Designing a miniprotein binder for L-threonylcarbamoyladenylate synthase

How can a small protein grip a surface that is both oily and acidic? This site on L-threonylcarbamoyladenylate synthase, from the Nitrospinae/Tectomicrobia group, sets leucines and aromatic rings among aspartates and glutamates. Covering the nonpolar groups releases water, but covering a carboxylate is costly unless it finds a new partner. No binding measurements were made, and all structures and effects described here come from computational prediction.

The target sequence is: MGPARSPEIARVAETLPVSPDAPGDAVIGRAAASLRGGGVVALPTDTLYGLCARAEDAGALEKLYAIKGRRPGKGAPVLIGHLDQLLILTQPLNEELWERFYLLWPGPLTLILPARENLSPLLAEKGGVAVRFPDQPLCQTLARTAGPFAATSANPPGEPPLADAASIAARFGGEIDLILDGGPPAGAPPSTVVDARAGAPLLLREGAVPFDKVLEIWGDA

The starting binder, 91 residues long, is: EEREYEEIQRKKREFFEDFFRPPRRRRRRASSSSSSSSSGSASAAAAAAAGGDGNKPMTEEETADFVERVKEFEEKNREQLQAASAARRRR

Co-folded model of the target and the binder:
Amino acid sequence: MGPARSPEIARVAETLPVSPDAPGDAVIGRAAASLRGGGVVALPTDTLYGLCARAEDAGALEKLYAIKGRRPGKGAPVLIGHLDQLLILTQPLNEELWERFYLLWPGPLTLILPARENLSPLLAEKGGVAVRFPDQPLCQTLARTAGPFAATSANPPGEPPLADAASIAARFGGEIDLILDGGPPAGAPPSTVVDARAGAPLLLREGAVPFDKVLEIWGDA
Amino acid sequence: EEREYEEIQRKKREFFEDFFRPPRRRRRRASSSSSSSSSGSASAAAAAAAGGDGNKPMTEEETADFVERVKEFEEKNREQLQAASAARRRR
């Protein structure tokens, strides 16, 4: 009986329960360790479940994109848990932009910002990086703990997003490293998407934040 | 609930006014008679410790100082920020 008599059991990602509005330290610690180790983690965001990898980990991003079929569309947004994490993601910004961000975030707003020169090309599409600062404690705490992370929809290419941890485990459990089960998705409206790289904000998609509110903040700054 | 959100937004605006007004420079009404870009003098960026114009990129030192002051503001206002965020999530 050789050393290979105990075949390795095919691993399916562990599923851990989480309260997205009040995440416990233990589950945050487990998810952060997985992200820092180059893992892909499925978790509930402020909208739908996402597949996530650390923004600063090129290998993890490649793994994430391979799972999604290499090109999950218009680049995944990067979720932050505090404004100081923009230093990792963006070119230097002026003080008016910092004020605008602090008045609009956290919230259901995605901003396209000038990408830092060394940012992974998987995140930096056409010189821009999409950033979200979700108003959701799980994503905020995890980003503060493990660093900013990219989040893509939890779906096979061309299919609707999967809406619960069991479906994600069935489809992706052999390809990802951890699943956080936060119950049904939040169901929040989609984020508003604004390109903030020029002097005036350019609306790309109106969602939960009315564009009039964005224009008001831009004018007051 | 909306009142709580608007109150914390007002405190954030006051924080920005206080932070970006150096001791020897009075806050100008930067947007009073023209756009905010015309209220500041254009100056070459590069000085790490110097106060910047509102329209040029902040230096790394200015950004780090700003971020530290934001963390101090958030610590002082933690309960109000958390209450406003929780109230808006329940809507």
């Amino acid at each position: 009986m050789g050393p290979a008599r105990s075949p390795e059991i095919a691993r399916v990602a562990e599923t851990l329960p989480v309260s997205p509005d009040a995440p416990g330290d233990a589950v945050i610690g487990r998810a952060a360790a997985s992200l820092r180790g180059g893992g892909v983690v499925a978790l509930p965001t402020d909208t739908l479940y996402g597949l996530c990898a650390r923004a600063e980990d090129a290998g993890a991003l490649e793994k994430l994109y391979a799972i999604k079929g290499r090109r999950p569309g218009k680049g995944a947004p990067v979720l932050i848990g505090h404004l100081d994490q923009l230093l990792i993601l963006t070119q230097p910004l002026n003080e008016e932009l910092w004020e605008r961000f602090y008045l609009l975030w956290p919230g259901p707003l995605t901003l396209i910002l000038p990408a830092r020169e060394n940012l992974s090309p998987l995140l930096a599409e056409k010189g821009g990086v999409a950033v979200r600062f979700p108003d959701q404690p799980l994503c905020q705490t995890l980003a503060r703990t493990a660093g900013p992370f990219a989040a893509t929809s939890a779906n096979p290419p061309g299919e609707p997003p999967l809406a619960d941890a069991a479906s994600i485990a069935a489809r992706f459990g052999g390809e990802i490293d951890l699943i956080l089960d936060g119950g049904p998705p939040a169901g929040a409206p989609p984020s508003t998407v604004v390109d903030a790289r020029a002097g005036a904000p350019l609306l790309l998609r109106e969602g939960a934040v009315p564009f009039d509110k964005v224009l008001e903040i831009w004018g007051d700054a | 609930e909306e009142r709580e959100y608007e109150e914390i937004q007002r405190k954030k605006r006051e924080f920005f006014e206080d932070f970006f007004r150096p001791p020897r420079r009075r806050r100008r009404r930067a947007s009073s008679s023209s756009s905010s870009s015309s209220s500041g003098s254009a100056s070459a960026a590069a000085a790490a410790a110097a106060g910047g114009d509102g329209n040029k990129p902040m230096t790394e030192e200015e950004t780090a100082d700003f971020v530290e002051r934001v963390k101090e503001f958030e610590e002082k206002n933690r309960e109000q920020l958390q209450a406003a965020s929780a109230a808006r999530r329940r809507r």

In the starting model, the binder's first helix lies against target residues Trp98, Glu99, Tyr102 and Leu103. A binder loop runs along the target from Pro92 to Glu95, and the third helix reaches from the target's His82 and Asp84, past Tyr102, to Asp135. Each round makes two edits to the binder and compares the result with the baseline, the best design so far.

Does K12Q/P57V, in round 1, weaken the interaction between binder and target? Yes, it is predicted to weaken it greatly. In the baseline, Lys12 of the binder's first helix hydrogen-bonds to the backbone of target Tyr102 and rests against Tyr102 and Leu103, while Pro57 in the loop meets target Pro92. The variant cannot be placed reliably, so its contacts are unknown. Glutamine is shorter than lysine and uncharged, and valine gives up proline's rigidity. Either could matter, and neither is kept.

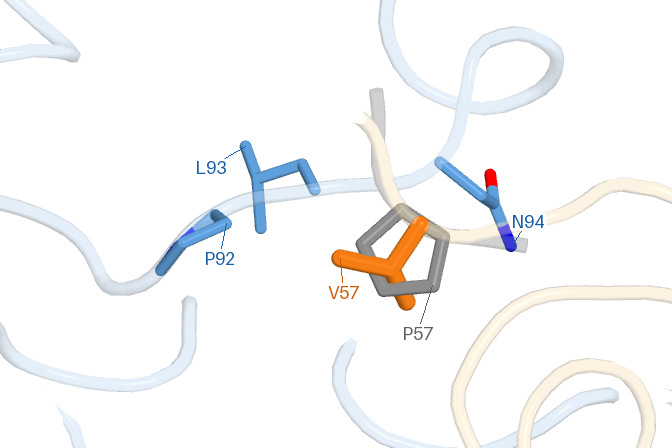
P57V is shown near target Pro92, Leu93 and Asn94, with the old side chain in gray, the new one in orange and target residues in blue. Here and below, any dashes link polar atoms that lie close in one sampled model; a bond that most other predictions lack is treated as absent in the text.

What does G54P/T59S do to binding in round 2? Predicted binding is about unchanged. The backbone hydrogen bond from binder Gly54 to target Glu95 disappears, and the proline only grazes Asn94, Glu95 and Glu96. Loop position 59 makes no lasting contact as threonine or serine. That hydrogen bond therefore seems dispensable, and the baseline stands.

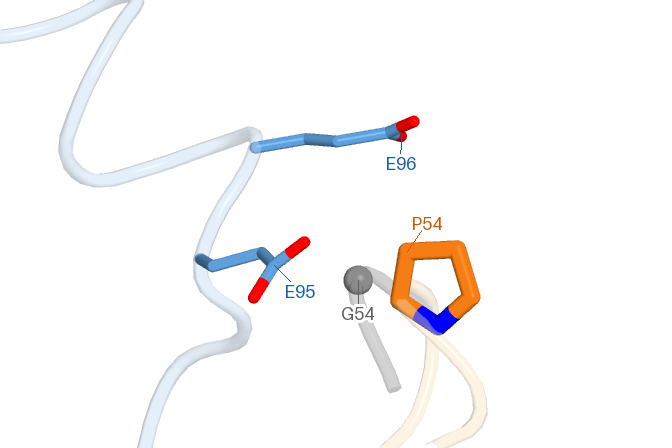
G54P is shown with target Glu95 and Glu96.

Is K71D/F73Y, in round 3, likely to harm binding? Yes, the predicted harm is large, and no dependable bound structure emerges. In the baseline's third helix, Lys71 lies against target His82 and forms a salt bridge with Asp84, while Phe73 touches Tyr102. Aspartate at 71 would replace an attraction with a repulsion, a plausible cause, although the hydroxyl added at 73 may contribute. Both edits are dropped.

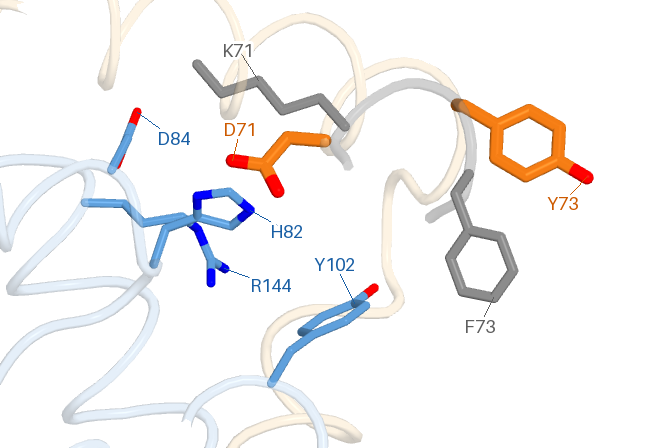
K71D/F73Y is laid onto the earlier design's pose, with target His82, Asp84, Tyr102 and Arg144.

Does G52P/V67T, in round 4, compromise binding relative to the baseline? No, it roughly matches it in the prediction. Binder Gly52 only brushes target Glu95, so little is lost when the proline makes no regular contact. In the third helix, threonine at 67 keeps valine's contact with target Asp84 and also reaches Trp98. The two side chains have similar shapes, which probably explains the tolerance. The baseline stays.

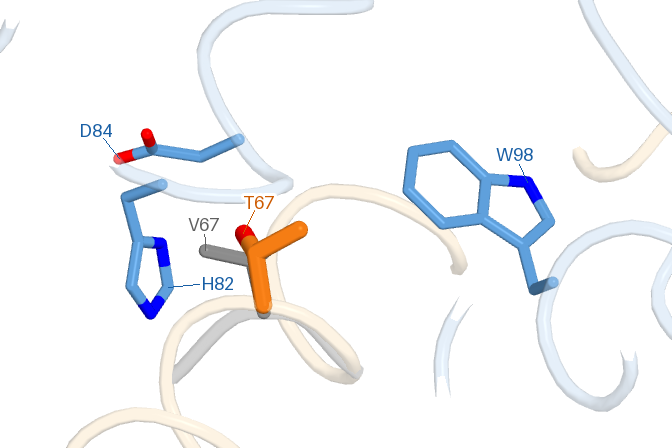
V67T is shown with target His82, Asp84 and Trp98.

Does S43T/N55K, in round 5, weaken the interaction? No, the modelled interaction tightens. Position 43, in the binder's second helix, has no consistent target contact before or after. In the loop, Asn55 only skims target Asn94 and Glu96, whereas Lys55 lies against Asn94 and forms a salt bridge with Glu96. A long, positive side chain suits this acidic edge and is the likelier source of the gain, though it is not tested alone. Both edits enter the baseline.

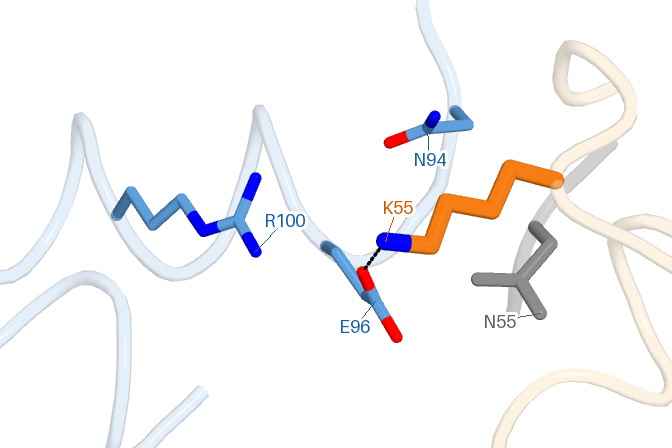
N55K is shown with target Asn94, Glu96 and Arg100.

How does binding respond to V67I/F73Y in round 6? Predicted binding is impaired. Binder Ile67 keeps valine's contact with target Asp84 and adds Leu87 and Trp98, but Tyr73 hardly reaches target Tyr102, which phenylalanine sat against. F73Y has now appeared in two losing pairs, suggesting that the hydroxyl is unwelcome, although isoleucine cannot be cleared. Neither edit is kept.

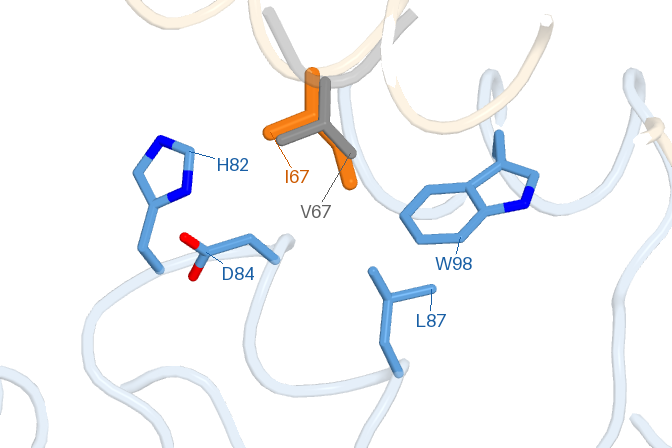
V67I is shown with target His82, Asp84, Leu87 and Trp98.

Is V67R/R89F, in round 7, likely to harm binding? Yes, it is expected to be very harmful, and the model finds no convincing placement. Binder Arg89, at the end of the third helix, forms salt bridges with target Asp21 and Asp135 and touches Pro137 in the baseline. Phenylalanine cannot supply those charge pairs. Arginine at 67 might seem a match for target Asp84, but it would also bring a charge close to nonpolar Leu87 and Trp98. Either edit could be responsible, and the baseline is retained.

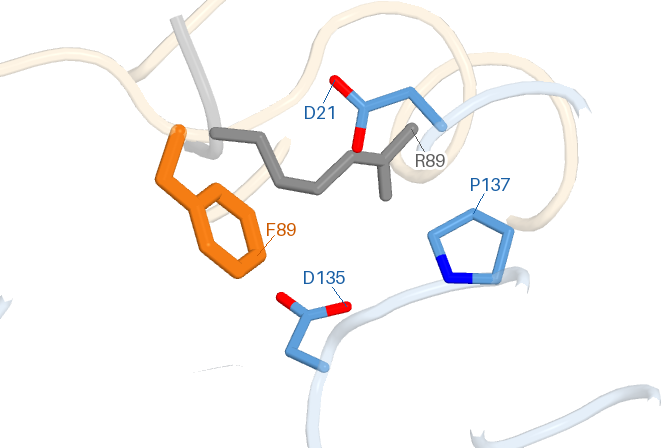
R89F is laid onto the earlier design's pose, with target Asp21, Asp135 and Pro137.

Does V67F/V70L, in round 8, compromise binding? No, it is a predicted improvement. Where binder Val67 meets only target Asp84, Phe67 spreads across His82, Leu83, Asp84, Leu87 and Trp98. One turn along the helix, Leu70 keeps valine's contact with target Tyr102, while binder Thr63 loses touch with Trp98. The broad ring appears to cover a patch that valine leaves open, though the larger leucine may share the credit. Both edits are carried forward.

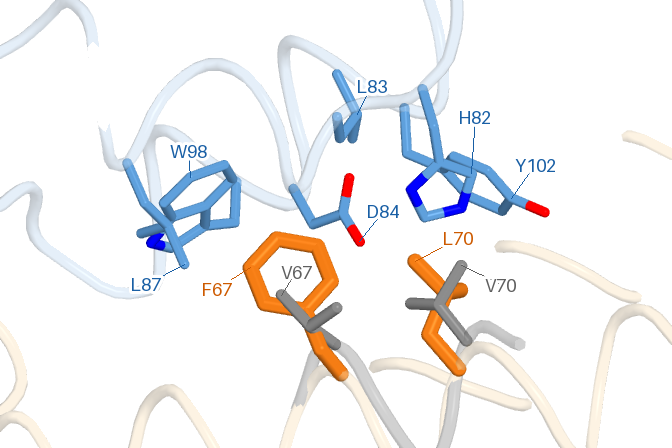
V67F/V70L is shown with target His82, Leu83, Asp84, Leu87, Trp98 and Tyr102.

Does F73W/S85A, in round 9, weaken the interaction? No, it is predicted to strengthen it. Binder Trp73 sits against target Tyr102 as phenylalanine does, perhaps gaining from its wider ring system. Further along the helix, Ala85 gives up serine's hydrogen bond to target Asp135. Binder Arg89 gains a hydrogen bond to the Asp135 backbone and loses its salt bridge with Asp21. Alanine also favors a helix, so either edit could help, and both join the baseline.

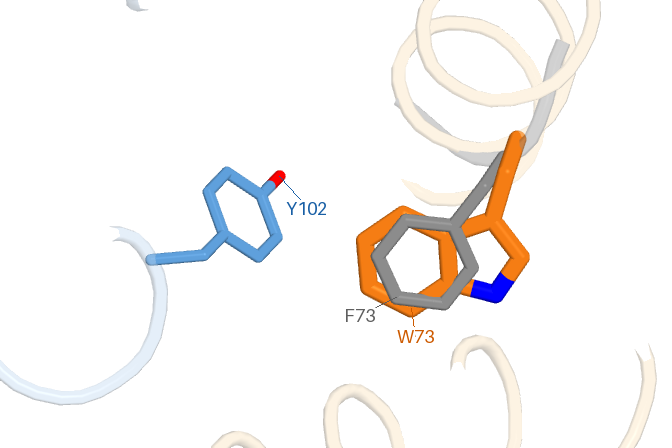
F73W is shown with target Tyr102.

What is the effect of F67E/A85V in round 10? Predicted binding is severely impaired, with no trustworthy bound arrangement. Glutamate would remove the binder's ring from the patch around target Leu87 and Trp98 and put a negative charge beside Asp84. Valine replaces an alanine that scarcely reaches target Asp135, and its branching is less suited to a helix. Position 67 is the stronger suspect, but the pair does not prove it. The baseline holds.

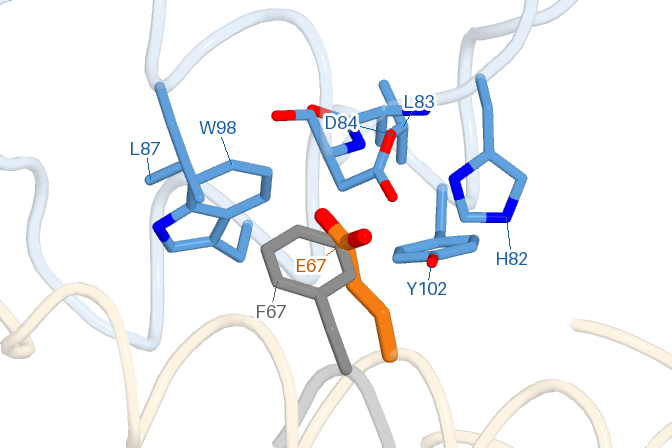
F67E is shown with target His82, Leu83, Asp84, Leu87, Trp98 and Tyr102.

Is R13I/L81A, in round 11, likely to harm binding? Yes, the model predicts a large loss. In the binder's first helix, Ile13 preserves arginine's contact with target Leu103 but not its salt bridge with Asp220. In the third, Ala81 gives up leucine's faint touch on target Tyr102. Binder Arg88 also loses a salt bridge with target Asp135, and Arg89 its hydrogen bond to that residue's backbone. These polar losses in both helices may explain the drop, and the edits are discarded.

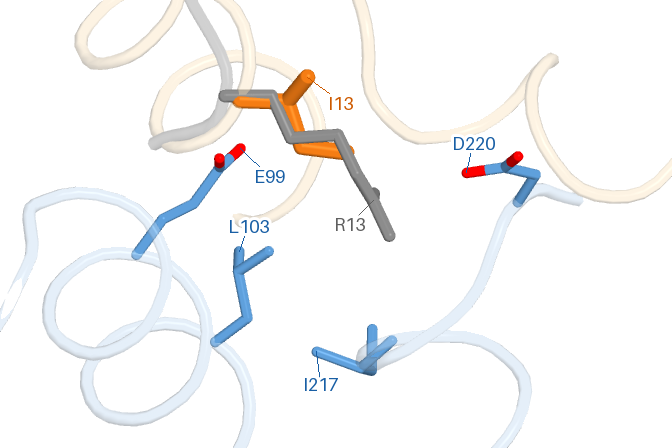
R13I is shown with target Glu99, Leu103, Ile217 and Asp220.

Does M58L/A85S, in round 12, compromise binding? No, computed binding is about level with the baseline. In the binder loop, Leu58 keeps methionine's backbone hydrogen bond with target Leu93 and its contact with Glu95, trading Asn94 for Trp98. Ser85 restores the hydrogen bond to target Asp135, and binder Arg89 returns to Asp21 at the expense of its bond to the Asp135 backbone. These exchanges seem to balance, which hints that tryptophan supplies the gain in round 9. The baseline is unchanged.

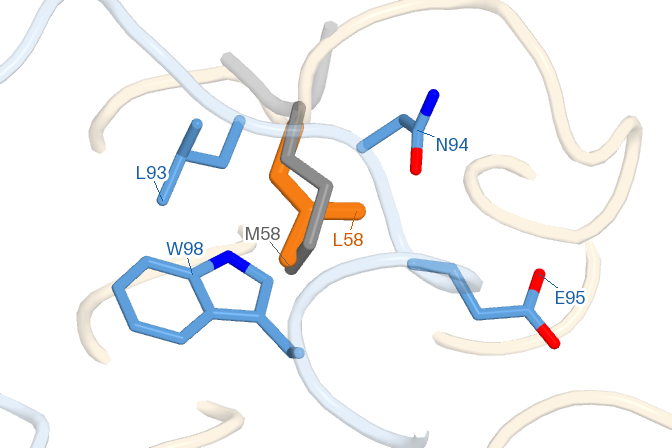
M58L is shown with target Leu93, Asn94, Glu95 and Trp98.

Does Q9I/F16Y, in round 13, weaken the interaction? Yes, sharply, according to the prediction. Both edits lie in the binder's first helix. Isoleucine cannot make Gln9's hydrogen bond to the backbone of target Leu103. Phe16 spans target Trp98, Glu99 and Tyr102, whereas Tyr16 keeps only Glu99. Binder Glu74 also loses its hold on Tyr102, and Arg89 no longer rests against target Asp135. Added contacts from binder Lys55 to Glu96 and Met58 to Trp98 apparently do not compensate, and neither edit is adopted.

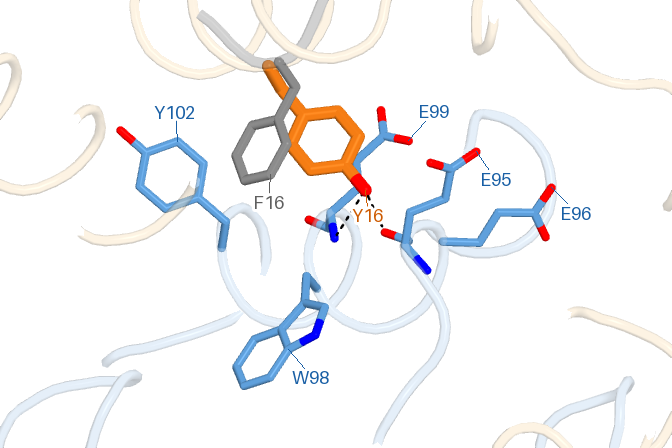
F16Y is shown with target Glu95, Glu96, Trp98, Glu99 and Tyr102.

How does K12P/L70I affect binding in round 14? Predicted binding is far poorer, and the complex cannot be modelled with confidence. Binder Lys12 and Leu70 both touch target Tyr102 in the baseline. Proline would remove lysine's hydrogen bond and probably distort the first helix. Isoleucine changes the shape at 70, but similarly branched valine works there in earlier baselines, so proline is the likelier cause. Both are set aside.

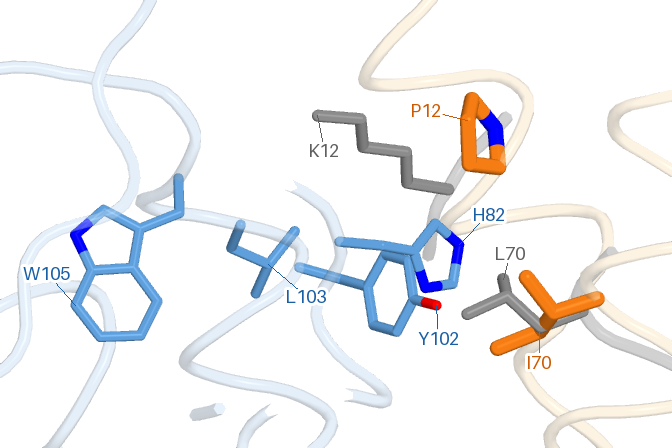
K12P/L70I is shown with target His82, Tyr102, Leu103 and Trp105.

Is K12L/R21K, in round 15, likely to harm binding? Yes, it is predicted to be harmful. Binder Leu12 still touches target Tyr102 but loses the hydrogen bond to its backbone and the contact with Leu103. Binder Gln9 loses its bond to Leu103 as well. In the loop, Lys21 gives up only arginine's glancing contacts with target Glu95 and Glu99. Nonpolar contact at 12 seems insufficient, and the baseline remains.

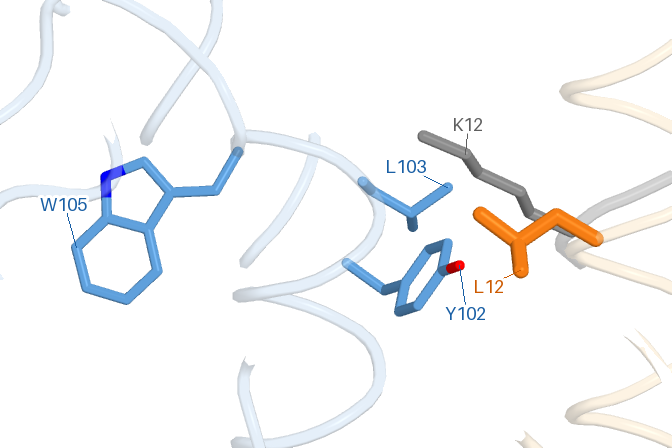
K12L is shown with target Tyr102, Leu103 and Trp105.

Does K12M/P57L, in round 16, compromise binding? Yes, predicted binding falls below the baseline. Binder Met12 keeps only the contact with target Tyr102, and Gln9 again loses its hydrogen bond. Leu57 meets target Leu93 and Asn94 in place of Pro92. Nearby, binder Lys56 gains a backbone hydrogen bond with target Glu95, and Met58 trades Asn94 for Trp98. The same first-helix losses as in round 15 point to position 12, although the loop may contribute. Neither edit is kept.

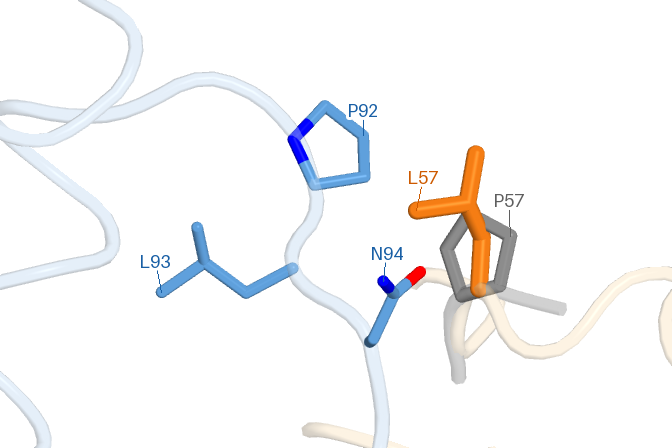
P57L is shown with target Pro92, Leu93 and Asn94.

The best design overall is the baseline from round 9, carrying S43T/N55K/V67F/V70L/F73W/S85A. Its interface is modelled with confidence, and its predicted binding is far better than that of the start.

Its sequence is: EEREYEEIQRKKREFFEDFFRPPRRRRRRASSSSSSSSSGSATAAAAAAAGGDGKKPMTEEETADFFERLKEWEEKNREQLQAAAAARRRR

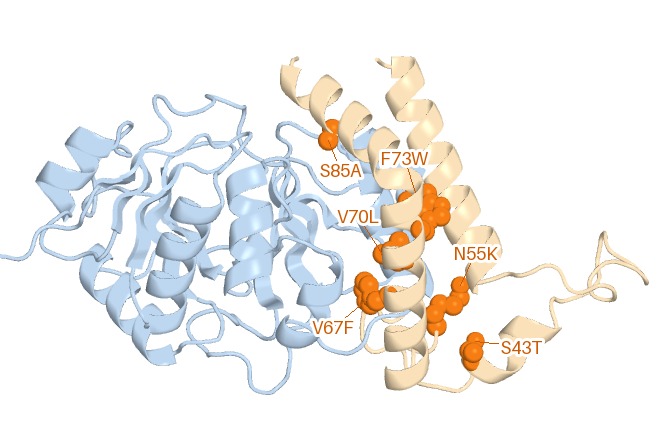
The whole final complex is shown with the target in pale blue, the binder in pale orange and side chains that differ from the start as orange spheres.

What, then, does this target want from a binder? The predictions favor a nonpolar core over target Leu87, Trp98 and Tyr102, with binder phenylalanines at 16, 66 and 67, leucine at 70 and tryptophan at 73. Around it they favor positive side chains facing the target's acids: Arg13 to Asp220, Lys55 to Glu96, Lys71 to Asp84, and Arg88 and Arg89 to Asp135. They also favor binder Gln9 and Lys12, which hydrogen-bond to the target backbone at Leu103 and Tyr102, while Glu74 bonds to His82 and Tyr102 and the backbone at 58 pairs with Leu93. Binder positions 52, 54, 58, 59 and 85 tolerate some substitution.

Since the edits come in pairs, the cautions are inferences. The predictions disfavor replacing binder Lys12, putting either charge at 67 or an acid at 71, adding a ring hydroxyl at 16 or 73, and exchanging Gln9, Arg13 or Arg89 for a nonpolar residue.